# Reading a nanobody interface with a DUF771 domain-containing protein

The starting design is a nanobody (VHH) modelled against a helical stretch and nearby loops of its target, a DUF771 domain-containing protein.

Starting nanobody: QLQLVESGGGLVQAGGSMRLSCAASGSIVIYIMGWHRQAPGKQRELVAAILLTTTVYDDSVKGRFTISRDNTKNTVYLQMNSLKVEDTAVYYCANTPPFVLSGTYWGQGTQVTVSS

Target: MNLLNERALKALIEQTIKEQRSSLEEDLTGRTIGINEFRRKYCGGKSPEWVRTVIFDRFPEVDYTNGGWVVNPHRAEGSRGTIIFERRAAKWMESHQLDIDWNERLAK

Predicted complex (target, then binder):
């Protein structure tokens, strides 16, 4: 991407933030992580499948389309990979420690 | 990987109108969707882009082109009115994460030819 296109896209992002409020600014400018970093830092190393099932499926509010912090919570064929907005994810995990069934085992 | 398929290009007379479509294989909701064009011997240039409901246009197309999106169909459109010969180019659809601008995926392109 050349510098002129990049400047225009950055201006679009800034304008979108102004129109949509500051909560969007955190998502668009904050740190993003993938499933492997998320599971290791916040889930005690539980497998990606466990995290997707026990957390992402069980708490639909975490899906970005529902106002949450996970984009593409399941890596569907033909889509981009899972993206997690770390600051919002960390806050949500801290407040939901007791709601998560940490002892659940996935069926084979 | 995310796939983008452009359609709607072709031959049109100056002053005419044309609508381009770009169908994505996955959700486009949080991504910048854009139209770029490349005329012979020139670099690929941004024509229009949209993020959520906010749009940006190159000065040469303002008032003539309109970008829009239908999130339920994962499709972005470019309505081109009052076409000029200088609008002749290959038009490319682009999908760019706003949090990683280097992560752009491109379509194969569709030719738009404006004759006088």
């Amino acid at each position: 991407m050349n510098l002129l296109n990049e400047r225009a896209l950055k201006a679009l992002i800034e304008q979108t933030i102004k129109e949509q409020r500051s909560s969007l600014e955190e998502d668009l400018t904050g740190r993003t992580i993938g499933i492997n970093e998320f599971r290791r830092k916040y889930c005690g190393g539980k497998s990606p499948e466990w995290v997707r099932t026990v957390i992402f499926d069980r708490f639909p509010e975490v899906d970005y389309t529902n106002g949450g912090w996970v984009v593409n919570p399941h890596r569907a064929e033909g889509s981009r990979g899972t993206i997690i907005f770390e600051r919002r994810a960390a806050k949500w995990m801290e407040s939901h420690q007791l709601d998560i069934d940490w002892n659940e085992r996935l069926a084979k | 990987q995310l796939q983008l398929v452009e359609s709607g290009g072709g031959l049109v007379q100056a002053g005419g109108s044309m609508r381009l479509s770009c169908a994505a294989s996955g959700s486009i909701v949080i991504y910048i969707m854009g139209w770029h064009r490349q005329a012979p011997g020139k670099q690929r240039e941004l024509v229009a882009a949209i993020l959520l409901t906010t749009t940006v246009y190159d000065d040469s197309v303002k008032g003539r082109f309109t970008i829009s999106r239908d999130n339920t169909k994962n499709t972005v459109y470019l309505q081109m009115n009052s076409l000029k010969v200088e609008d002749t180019a290959v038009y490319y659809c682009a999908n760019t994460p706003p949090f990683v601008l280097s992560g752009t995926y491109w379509g194969q392109g569709t030719q738009v030819t404006v004759s006088s």

Numbering is sequential along each chain and follows no antibody scheme. The binder's CDR2 lies along the target helix bearing L12, I13 and T16, while CDR1 reaches target Y64 and V71. CDR3 spans the helix and the target's loop residues R80, I83 and F85, and the framework hydrogen-bonds to target N2, N5 and G78.

All structures and changes in binding here are computed, not measured. Each trial makes a substitution in the incumbent, the best design so far, and is compared with it.

## 1. Y105N

True or false: Y105N is predicted to cost the binder some of its binding? True, and the incumbent stays.

In CDR3, Y105 rests against target R80. An aromatic ring offers arginine a broad face that the small amide of asparagine cannot, which may explain the loss. The variant cannot be placed reliably on the target.

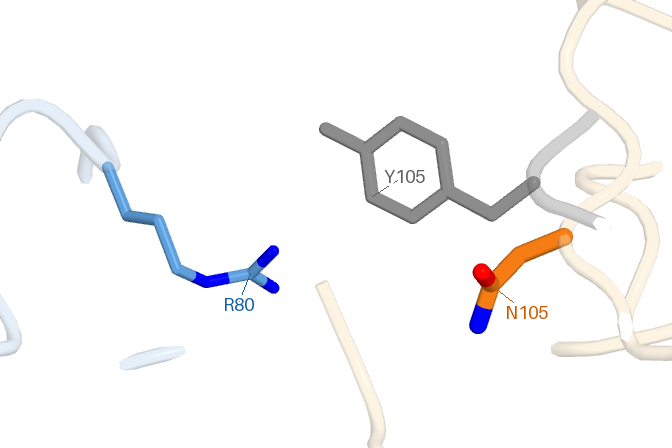
Y105N beside target R80, with the old side chain in gray, the new one in orange and target residues in blue. Only one of the repeated predictions is pictured each time, with dashes for its possible hydrogen bonds; a bond that most other predictions lack is treated as absent in the text.

## 2. N95Q

Would you expect N95Q to help this binder engage the target? No, it is predicted to hinder engagement and is set aside.

N95 in CDR3 hydrogen-bonds to target R80 through both backbone and side chain. Glutamine keeps the amide but holds it a carbon farther out, plausibly spoiling that geometry. Its own contacts remain uncertain.

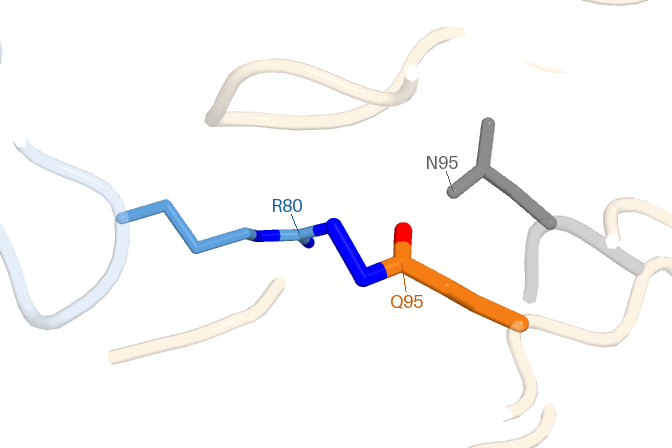
N95Q beside target R80.

## 3. T104Y

Is it true that T104Y would leave binding unaffected? No, predicted binding drops, so threonine stays.

This CDR3 residue only grazes target M1 and R80. Tyrosine may be too bulky for the space, but the variant has no dependable placement, and such faint original contacts do not explain the decline.

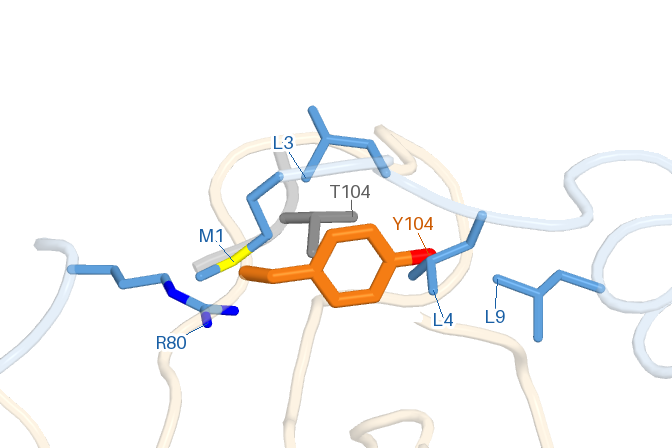
T104Y with target M1, L3, L4, L9 and R80.

## 4. I50D

What verdict describes the predicted effect of I50D on binding? Decline. The drop is large, and the incumbent stands.

I50 in CDR2 only brushes target L12, and the aspartate variant finds no convincing fit. Isoleucine may support the hydrophobic surface around CDR2, where a charge would be costly to shield from water.

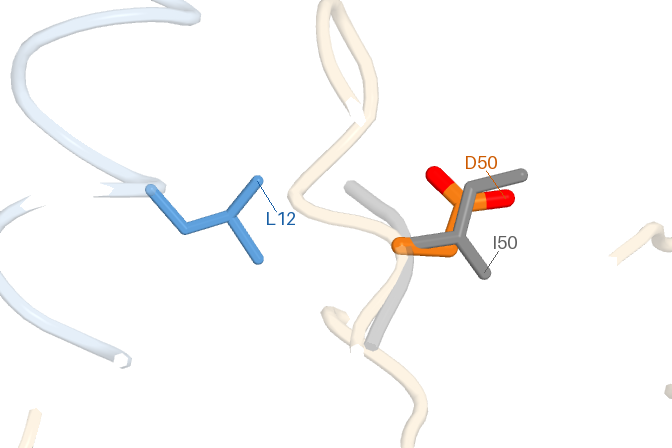
I50D laid onto the earlier design's pose, near target L12.

## 5. I50N

If we introduce I50N, should we expect the binder to improve? No, expect a decline in binding, though a smaller one than with aspartate. Isoleucine stays.

Again a light touch on target L12 gives way to an uncertain complex. Asparagine resembles aspartate but is neutral, so the pair suggests that losing the hydrophobic side chain hurts and that charge adds to the penalty.

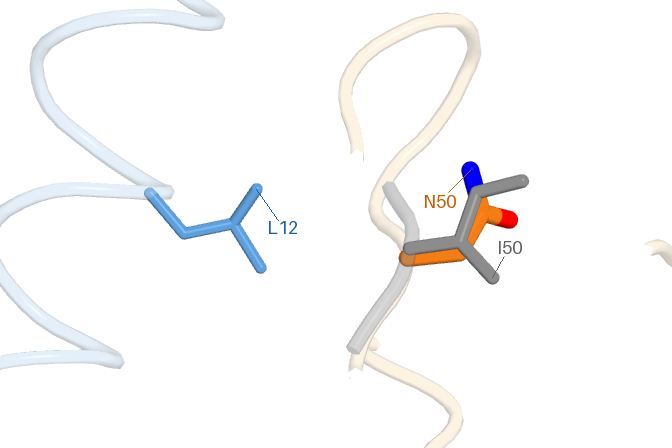
I50N near target L12.

## 6. T54Y

True or false: T54Y would cost the binder some predicted binding? True, and the substitution is dropped.

T54 in CDR2 nestles against target L12, Q15, T16 and E19, and hydrogen-bonds to E19. Tyrosine also carries a hydroxyl, but at the far end of a ring that probably cannot fit so close to the helix. No trustworthy arrangement emerges for the variant.

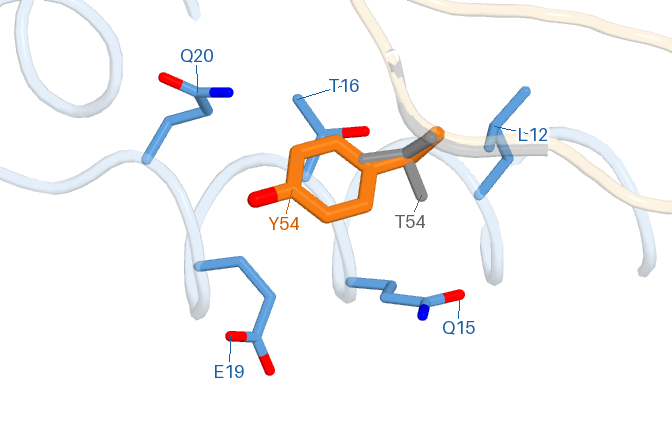
T54Y with target L12, Q15, T16, E19 and Q20.

## 7. V29Y

Would you expect V29Y to help the binder engage its target? Yes, it is predicted to help, and this variant becomes the incumbent.

V29 in CDR1 has no lasting contact with the target, whereas tyrosine lies against target Y64 and T65. The longer aromatic side chain appears to bridge a gap that valine leaves open.

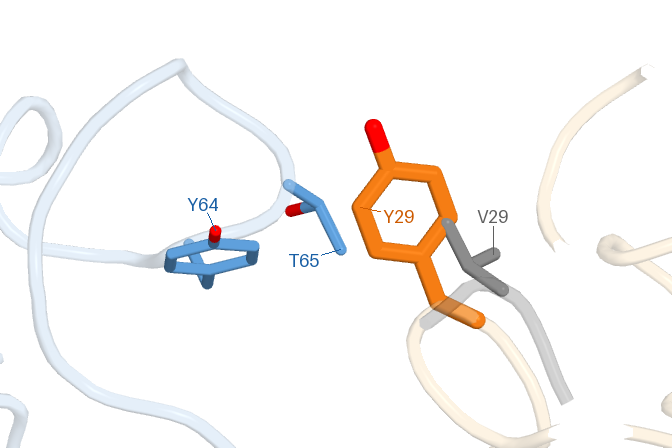
V29Y beside target Y64 and T65.

## 8. G103L

Is it true that G103L would leave binding as it is? No, predicted binding falls sharply, and glycine is kept.

The backbone of G103 in CDR3 hydrogen-bonds to target R80. Glycine permits close approaches and backbone angles that other residues resist, so leucine may crowd the site or reshape the loop. How the variant would sit is unresolved.

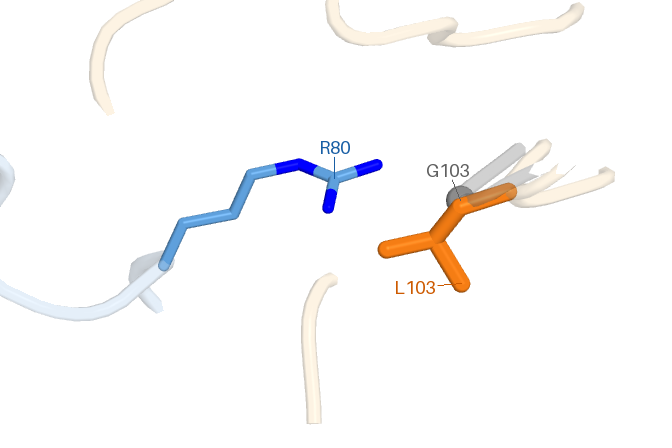
G103L laid onto the earlier design's pose, beside target R80.

## 9. L101I

What is the predicted consequence of L101I for binding? None. The variant is about level with the incumbent, which stays.

L101 in CDR3 leans on target L9 and K10. Isoleucine keeps these and adds target I13. Elsewhere, the backbone of binder R44 gains a hydrogen bond to target N5, and binder T104 meets target M1. The extra contacts bring no clear advantage, suggesting that either aliphatic side chain covers this patch adequately.

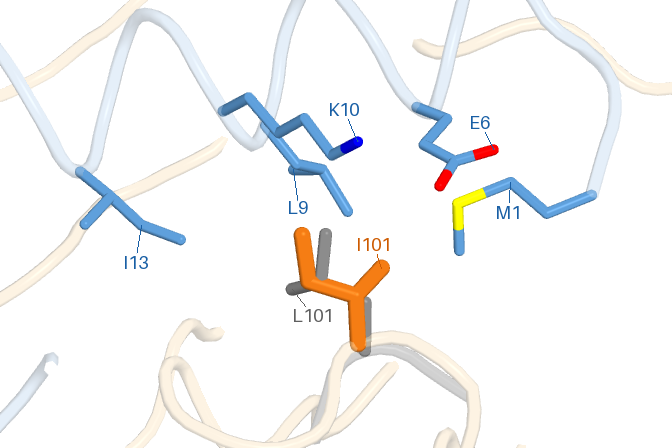
L101I with target M1, E6, L9, K10 and I13.

## 10. P97L

If we introduce P97L, should we expect an improvement? No, expect a steep decline in binding. Proline stays.

P97 in CDR3 sits against target R80, while the leucine variant cannot be positioned with confidence. Proline's ring restricts the backbone, so it may hold the loop in a shape that hydrophobic bulk alone cannot maintain.

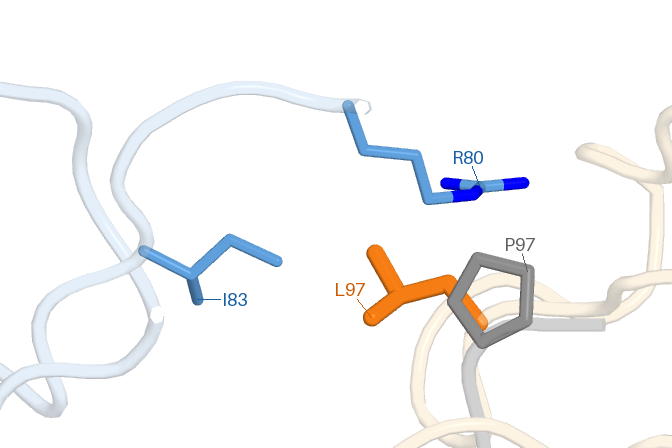
P97L near target R80 and I83.

## 11. L51T

True or false: L51T is expected to weaken binding? True, the predicted loss is large, and the incumbent is unchanged.

L51 in CDR2 covers target L12, I13 and T16, a largely hydrophobic face of the helix. Threonine is shorter and more polar, and probably leaves that face poorly covered, although its contacts cannot be established.

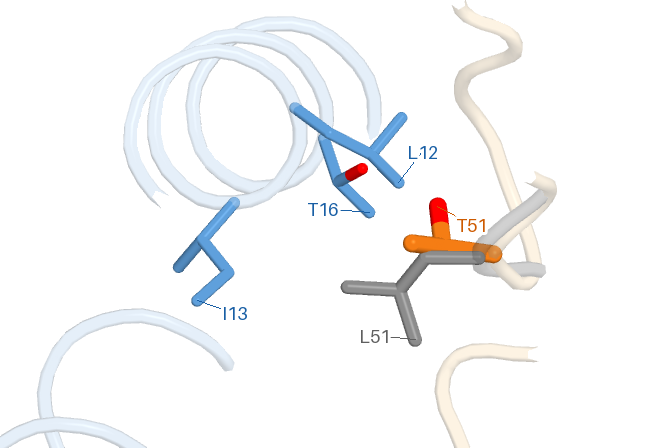
L51T laid onto the earlier design's pose, with target L12, I13 and T16.

## 12. P97W

Would you expect P97W to help engagement? No, it is predicted to hinder it, though less than P97L does, and it is not kept.

Tryptophan trades proline's contact with target R80 for one with target I83. Binder L2 gains a backbone-to-backbone hydrogen bond with target G78, and binder Y31 hydrogen-bonds to target N72. Binder F99 leaves target I83 and meets target L28, which binder P98 gives up. This reshuffling fits the idea that proline organizes CDR3, and the new contacts may compensate only in part.

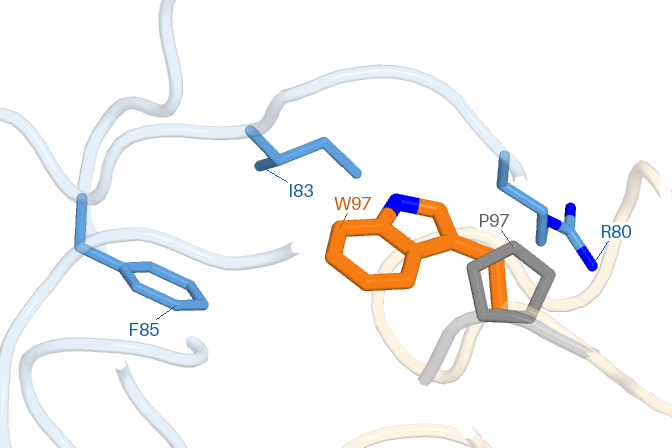
P97W with target R80, I83 and F85.

## 13. I30N

Is it true that I30N would make no difference to binding? No, predicted binding rises, and I30N joins V29Y in the incumbent.

I30 in CDR1 touches target Y64 and V71. Asparagine gives up V71 but stays against Y64, hydrogen-bonding to it through its own backbone and reaching the Y64 backbone with its side chain. Satisfying the polar groups of this target loop may be worth more than isoleucine's hydrophobic contact.

Other shifts may contribute. Binder S27 and Y31 now meet target T65 and Y64, respectively, and the backbone of binder R44 bonds to target N5. Binder L2 leaves target R80, and binder S25 loses its hydrogen bond and packing with target G78.

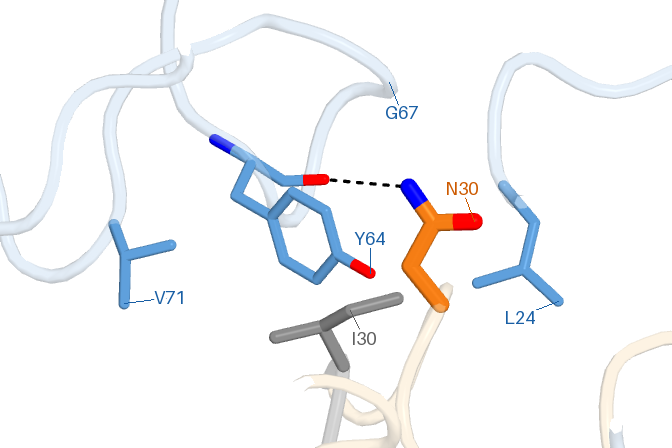
I30N with target L24, Y64, G67 and V71.

## 14. G103L

What verdict describes the predicted effect of G103L on binding in the new incumbent? Decline. It is again large, and glycine stays.

The backbone of binder G103 still bonds to target R80, and leucine again leaves the complex ill defined. The change in CDR1 apparently does nothing to relieve this constraint in CDR3.

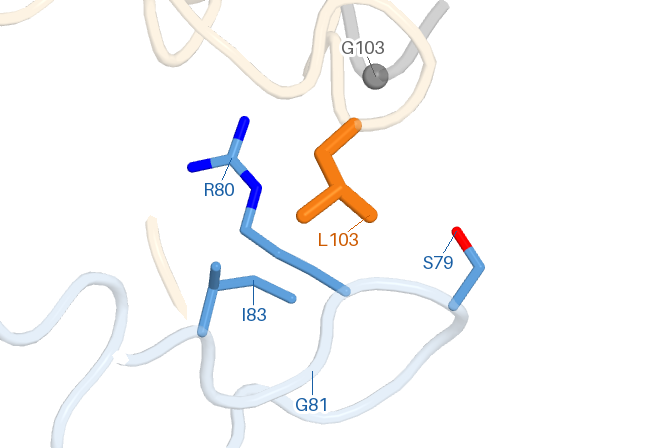
G103L with target S79, R80, G81 and I83.

## 15. T53G

If we introduce T53G, should we expect the binder to improve? Yes, better binding is expected, and the substitution is carried forward.

T53 in CDR2 hydrogen-bonds to target Q20, which glycine only skims. Losing that bond does not explain a gain. Glycine might let the turn relax so that its neighbors sit more comfortably on the helix.

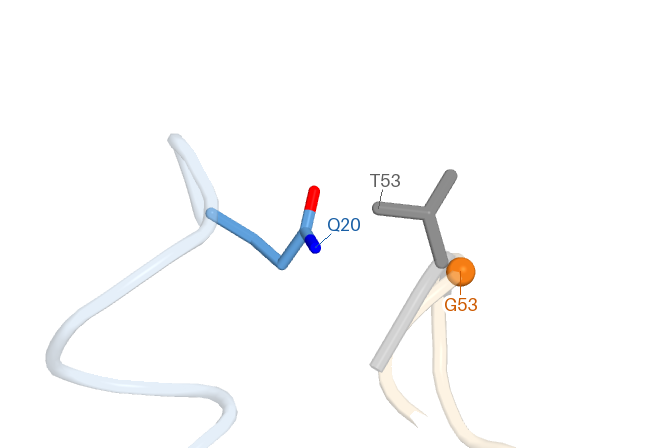
T53G beside target Q20.

## 16. V100D

True or false: V100D is predicted to cost the binder some binding? False; it gains predicted binding and becomes the incumbent.

Neither valine nor aspartate keeps up a target contact at this CDR3 position. Elsewhere, binder Q43 gains a hydrogen bond to target N2. Aspartate may suit a water-facing position better, but the local contacts leave the cause open.

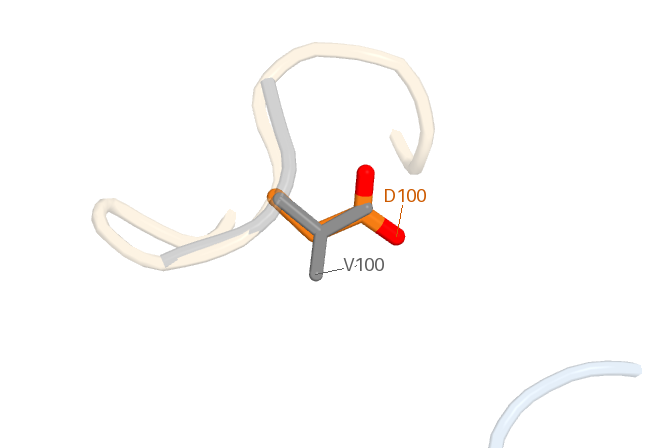
V100D, with no target residue close enough to be drawn.

## The resulting design

The best design overall carries V29Y, I30N, T53G and V100D, and is predicted to bind far better than the start.

Final nanobody: QLQLVESGGGLVQAGGSMRLSCAASGSIYNYIMGWHRQAPGKQRELVAAILLGTTVYDDSVKGRFTISRDNTKNTVYLQMNSLKVEDTAVYYCANTPPFDLSGTYWGQGTQVTVSS

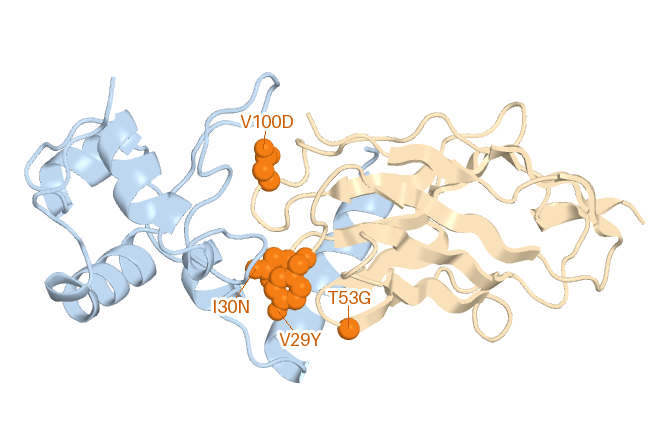
The whole final complex, with the target in pale blue, the binder in pale orange and the side chains that differ from the start as orange spheres.

## What this target wants from a binder

Along the target helix, the predictions favor hydrophobic cover: leucine at binder position 51, isoleucine at 50, and leucine or isoleucine at 101. They prefer compact, hydrogen-bonding threonine at 54 and glycine at 53. Avoid polar replacements at 50 and 51, and a bulky ring at 54. Binder I32, V56 and P98 also cover the helix, and F99 meets target Y64, V71, I83 and F85, though no trial tests these positions.

Around target R80, the predictions favor keeping binder N95, P97, G103, T104 and Y105, which supply a short amide, a rigid ring, an unhindered backbone, a small side chain and an aromatic face. Above all, avoid leucine at 97 or 103.

At the target loop bearing Y64 and T65, the predictions favor an aromatic residue with reach at binder position 29 and a hydrogen-bonding amide at 30. At binder position 100, which has no steady partner on the target, they favor aspartate over hydrophobic valine.